# Mutating a nanobody against a multi-ubiquitin domain protein

An aspartate flanked by a valine and a lysine stood out at this site, on a loop between strands and beside a tyrosine-bearing helix. The target was a multi-ubiquitin domain-containing protein from Bacillales, possibly just one domain of it, and the binder was a 120-residue nanobody. All structures and outcomes here came from computer prediction, and none was confirmed by experiment.

Target sequence: MQEEKKEHQVQIYLNSRPRIVDKEKLSFRDVIVLYYGSYDENPNVAYTVSHKRNEHTPSVSMVDGDEVQVKEGMMFSVSKTDKS

Starting nanobody: QVQLQESGGGLVQPGGSLRLSCAASGSISNYAVVGWYRQAPGKQREQVATIRVGASPEYADSVKGRFTISRDNAKNTVYLQMNSLKPEDTAVYYCNARAEGPGGVIGQSWGQGTQVTVSS

Modelled complex:
């Protein structure tokens, strides 16, 4: 329901796809689960997550255990690599 | 695939309280949605309370203000606190953990269920 956004909802982007969230912070794992649907603990899988405030700002990398304050229009890049 | 085991069900009088627990065999933070569903005899299974990544808990209208879902990621446990119980809350309560991506449900696990009976 895109026409009625609750007071604390913000729109972010995951690999250029819009997503509405209503948490104040997102963790490294939260971003991965938002995009992929789950977090794979297989040690052969490595995730890369970064965020930026807009297309003109530098990206900031995240590692497991990191959290970021959610802002309207934040752009996340998420990928995974299978080292097997 | 995570294995889920519910506990805490039982017989309670109207107006009473119960706390359900769902113990998971692995990390529940790895799943897009965790929550509680219920099924009364002859009825379809219905959502009661869920926690989706990035979102506040969602509740069925019939339980808002009376039930509270929470989770303890360190214990891999999801809870359902049920207050002001009514006879219509009588059902088997199921725990669910669901992987869900942009294309829909990838997979999910269900517990075996715990019976809640609200009767005078």

Residues were numbered sequentially along each chain, without an antibody numbering scheme. Each trial mutated the best nanobody so far, called the parent sequence, and was compared with it.

At the start, the binder's CDR1 used N30 to hydrogen-bond with target R29, E41 and the Y39 backbone. In CDR2, V53 rested on the target helix at D30, V33 and L34, while R52 lay near the like-charged target R19. CDR3 made a backbone hydrogen bond from E100 to target G37.

## Trial 1: Y31I and E100Y

With Y31I and E100Y, predicted binding was greatly reduced. In the parent sequence, Y31 of CDR1 had only grazed target V33 and G37, while E100 held its backbone bond to G37. The variant could not be placed with confidence, and the two mutations' effects could not be separated.

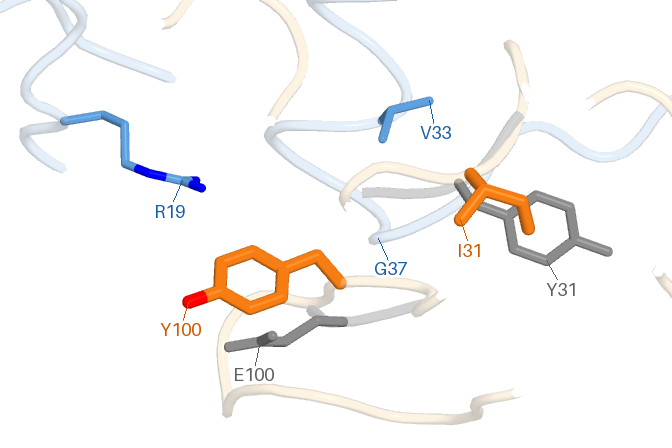
Y31I and E100Y overlaid on the parent pose near target R19, V33 and G37, with old side chains gray, new ones orange and target residues blue. These views use one predicted model apiece and draw its polar contacts as dashes; the text goes by what most predictions agree on, which may be fewer bonds.

## Trial 2: S56L and A99P

S56L with A99P came out far behind in the prediction. S56 in CDR2 had formed a backbone-mediated hydrogen bond with target D22, and A99 in CDR3 had brushed G37 and S38. No reliable pose remained. Leucine may have suited the acidic neighbor poorly, or proline may have distorted CDR3.

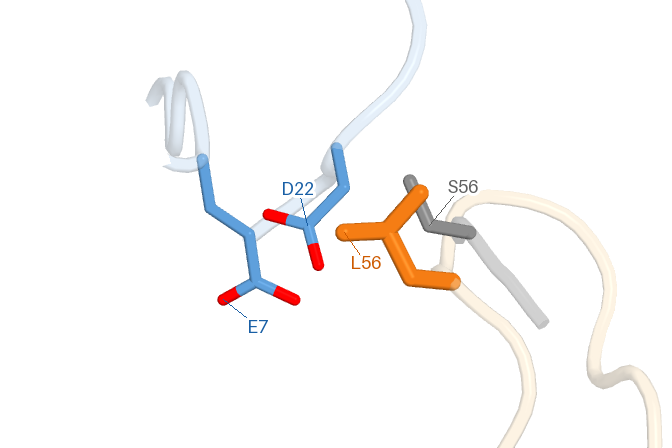
S56L beside target E7 and D22.

## Trial 3: Y31N

Y31N alone was predicted to be very harmful, leaving the binding mode uncertain. The tyrosine's faint contacts with target V33 and G37 did not explain so large a loss. Its ring may have supported the shape of the binder's own loops.

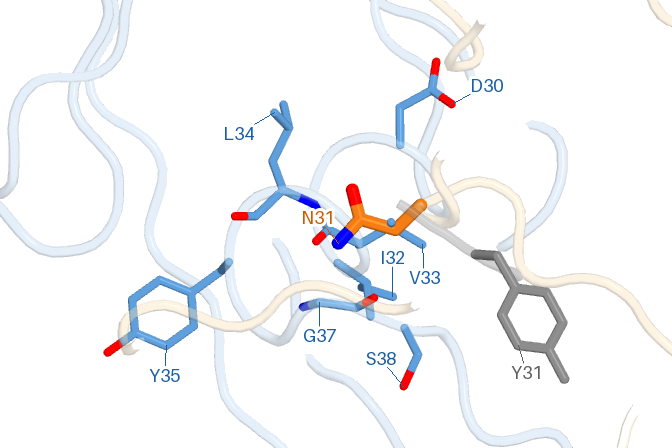
Y31N overlaid on the parent pose near target V33, G37 and S38.

## Trial 4: S27T and G54L

The pairing of S27T and G54L was far inferior by the score, with no dependable pose. S27 in CDR1 had lain at the fringe of target R29 and E41. G54 in CDR2 had approached closely enough to bond backbone to backbone with D22 and K23, so crowding by leucine was a plausible but unisolated cause.

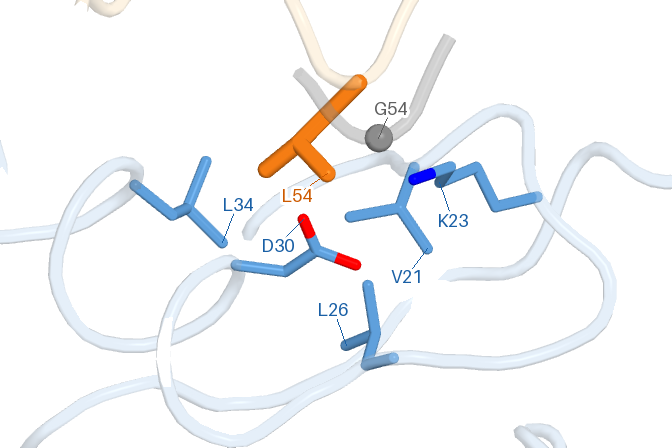
G54L among target V21, K23, L26 and L34.

## Trial 5: G54T

G54T by itself sharply reduced predicted binding. Where glycine had bonded to the backbone of target D22 and K23, threonine gave no trustworthy arrangement. A side chain that branches right beside the backbone probably did not fit such a close approach.

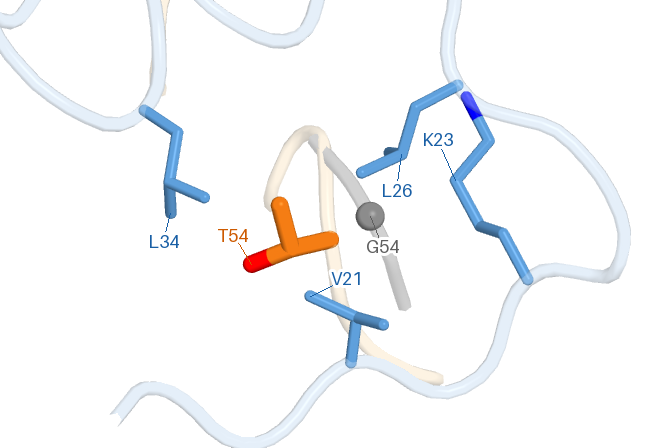
G54T facing target V21, K23, L26 and L34.

## Trial 6: Y31H

Y31H fell far behind the parent sequence in the prediction, and its placement was unresolved. Histidine retained an aromatic ring, though a smaller and more polar one. It could not stand in for tyrosine, for reasons the light contacts with target V33 and G37 did not reveal.

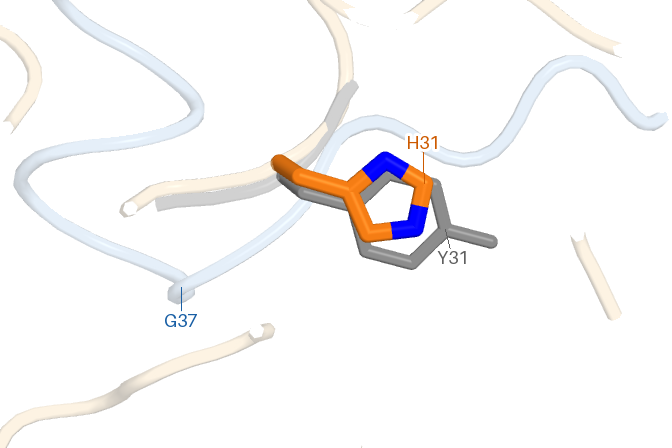
Y31H next to target G37.

## Trial 7: G54A and P102I

Together, G54A and P102I improved predicted binding. A54 kept the backbone bond to target D22, lost the one to K23, and settled against V21, K23 and L34. In CDR3, P102 had only skimmed target R17 and Y35, whereas I102 packed against both and bonded to the Y35 backbone. Elsewhere, binder N30 stopped packing on E41, and S56 lost its bond to D22.

Alanine's methyl group seemed small enough for a snug hydrophobic spot, and replacing proline supplied a backbone NH able to donate a hydrogen bond. Neither mutation could be credited alone, and both entered the parent sequence.

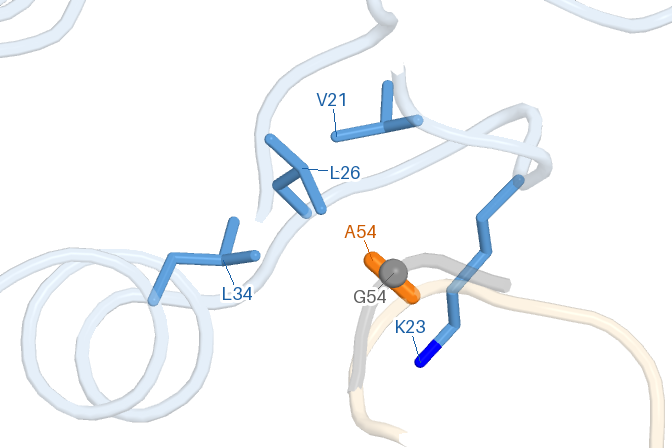
G54A among target V21, K23, L26 and L34.

## Trial 8: A54Q and G101M

A54Q and G101M were predicted to be severely harmful in combination. A54 had fitted against target V21, K23 and L34, and G101 in CDR3 had lightly touched the stretch from L34 to G37. Both mutations added bulk close to the target, and either could have prevented a convincing pose.

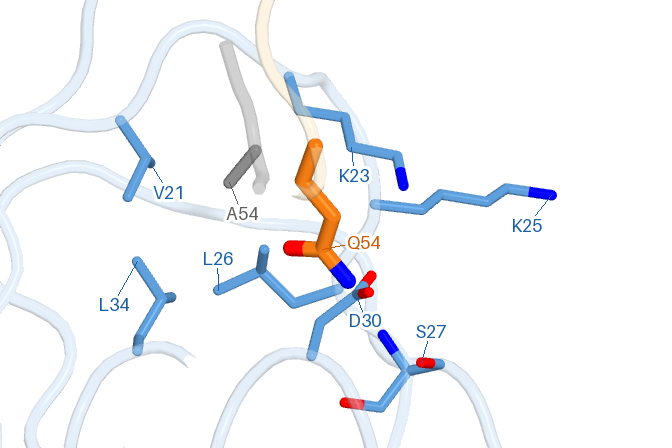
A54Q overlaid on the parent pose near target V21, K23, L26 and L34.

## Trial 9: A54R

By the score, A54R was greatly inferior. Alanine's packing and its backbone bond to target D22 gave way to an uncertain placement. Although acidic target residues lay nearby, arginine was probably far too large for this spot.

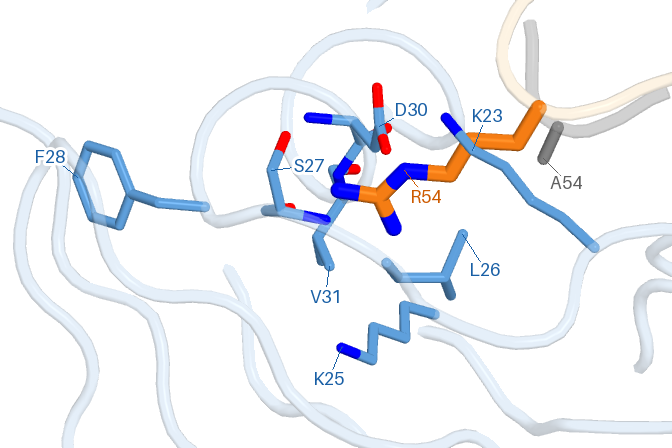
A54R overlaid on the parent pose near target K23, L26 and D30.

## Trial 10: A54T and I102G

Predicted binding dropped steeply with A54T and I102G, and no credible pose emerged. Glycine removed the side chain that had covered target R17 and Y35, while threonine put a branch where alanine had met V21 and L34. Threonine had already fared badly there alone, so the cost of I102G remained unknown.

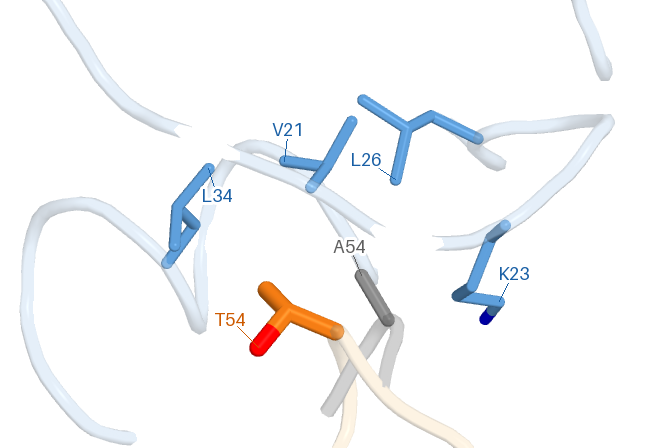
A54T beside target V21, K23, L26 and L34.

## Trial 11: G103D

G103D came out ahead in the prediction. The CDR3 glycine had made no consistent target contact, but aspartate formed a salt bridge with target R17. This likely helped by complementing an arginine that binder I102 already leaned on, with no existing contact sacrificed. D103 joined the parent sequence.

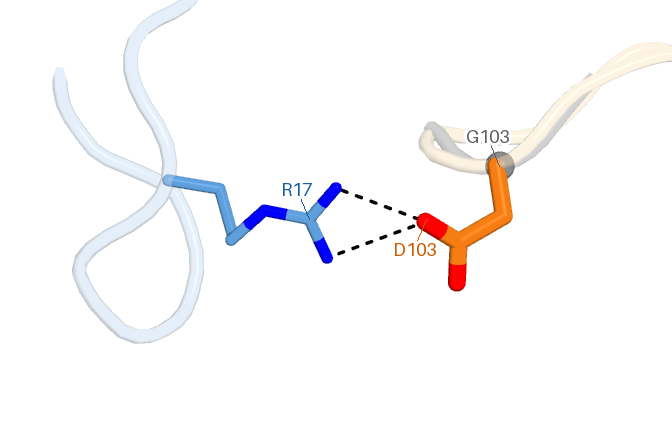
G103D with target R17.

## Trial 12: I102E

I102E reduced predicted binding. Glutamate formed a salt bridge with target R19 and still touched Y35, and the like-charge encounter between binder R52 and R19 disappeared. However, the packing on R17 and the backbone bond to Y35 were gone. Isoleucine's fit apparently mattered more than the better charge pairing.

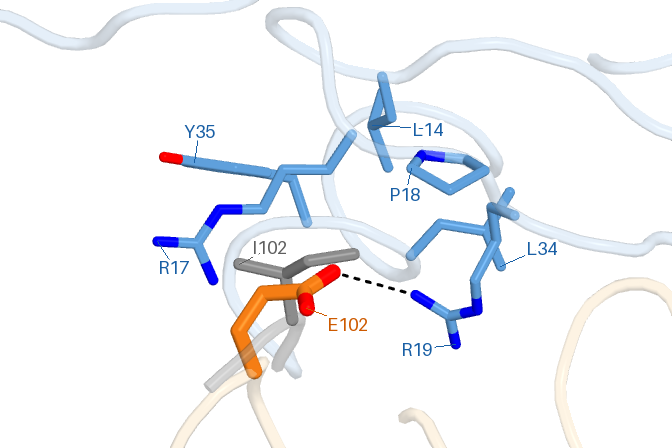
I102E among target R17, R19 and Y35.

## Trial 13: A54Y and G101Q

The variant carrying A54Y and G101Q trailed far behind in the prediction and could not be positioned reliably. A large ring replaced the methyl group facing target V21 and L34, and glutamine replaced the glycine by the helix end. Crowding at either position could have been responsible.

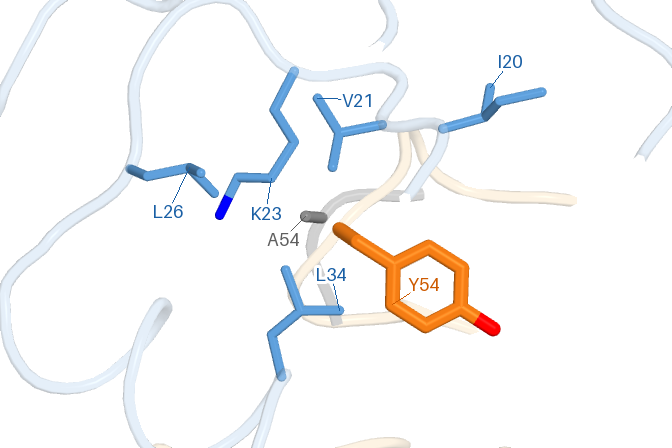
A54Y near target V21, K23, L26 and L34.

## Trial 14: G101H

On its own, G101H was predicted to be highly harmful. Glycine had merely grazed target L34 through G37. Histidine gained packing on Y36, but the neighboring binder I102 lost both its packing and its backbone bond with Y35. Added bulk at 101 seemed to displace the loop, which would also fit the methionine and glutamine variants.

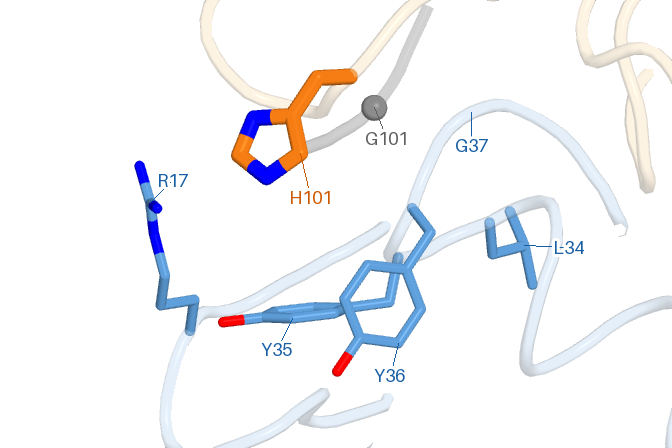
G101H beside target Y35, Y36 and G37.

## Trial 15: N30G and I102Y

N30G with I102Y was inferior by the score. G30 retained the backbone bond to target Y39 but lost asparagine's packing there and its hydrogen bonds to R29 and E41. Y102 packed against R17, R19 and Y35 and bonded to the backbone of R17 and P18, while giving up the backbone bond to Y35. The new contacts apparently did not repay the losses, though neither mutation was tested separately.

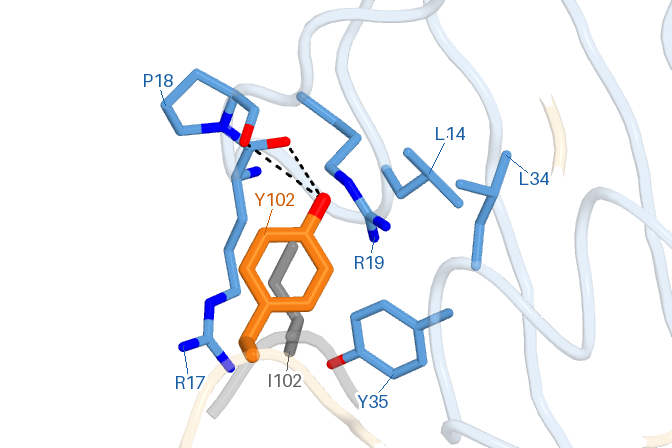
I102Y among target R17, P18, R19 and Y35.

## Trial 16: V53R

Predicted binding was reduced by V53R. Valine had packed against target D30, V33 and L34. Arginine kept the latter two contacts and formed a salt bridge with D30, and binder R52 no longer lay close to R19. The contacts did not explain the decline, but a compact hydrophobic side chain may have suited this helix face better than a long, flexible one.

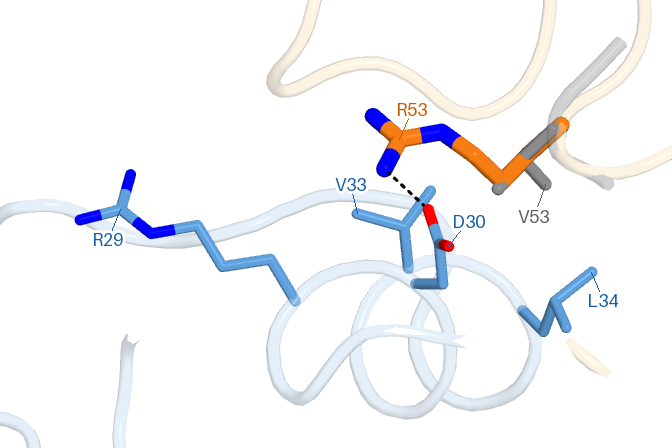
V53R against target D30, V33 and L34.

## Trial 17: A55R

A55R was predicted to be helpful. In CDR2, alanine had offered only a backbone-mediated hydrogen bond to target D22. Arginine lay along I20, V21 and D22 and formed a salt bridge with D22. Unlike position 54, this position seemed to have room for both the long chain and its charge, and R55 was kept.

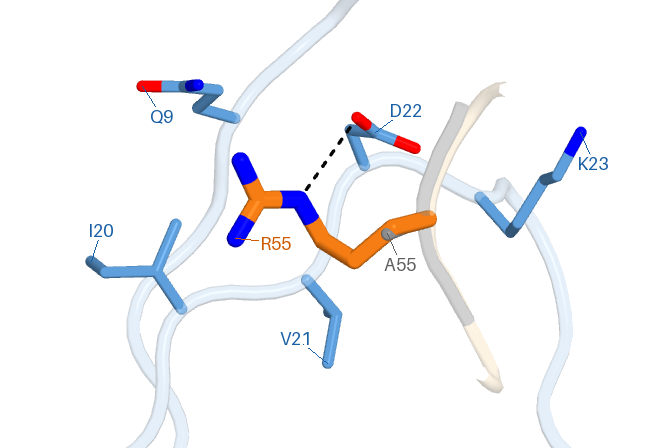
A55R alongside target I20, V21 and D22.

## The resulting design

The best design combined G54A, A55R, P102I and G103D. It was far superior to the starting nanobody by the score, and its interface was modelled with confidence.

Final nanobody: QVQLQESGGGLVQPGGSLRLSCAASGSISNYAVVGWYRQAPGKQREQVATIRVARSPEYADSVKGRFTISRDNAKNTVYLQMNSLKPEDTAVYYCNARAEGIDGVIGQSWGQGTQVTVSS

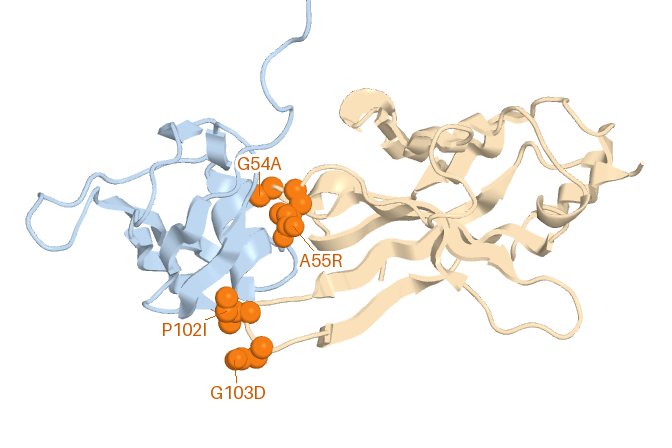
The whole final complex, with the target pale blue, the binder pale orange and side chains that differ from the start as orange spheres.

## What this target wants from a binder

The predictions favored a CDR2 that fitted the hydrophobic surface around target V21, V33 and L34, with compact valine at 53 and nothing larger than alanine at 54. Beside these, arginine at 55 and serine at 56 engaged target D22.

In CDR3, they favored glycine at 101, isoleucine at 102 against target R17 and Y35, and aspartate at 103 to pair with R17. In CDR1, the preferred design kept N30 for hydrogen bonds to target R29, E41 and Y39, and Y31, which finally packed on S38. Binder A32 and E100 bonded to the backbone of target G37.

The predictions argued against bulk at 54 or 101, replacing Y31, and charged substitutions at 53 or 102. New salt bridges were favored where they supplemented the existing packing, and disfavored where they replaced a well-fitted hydrophobic side chain.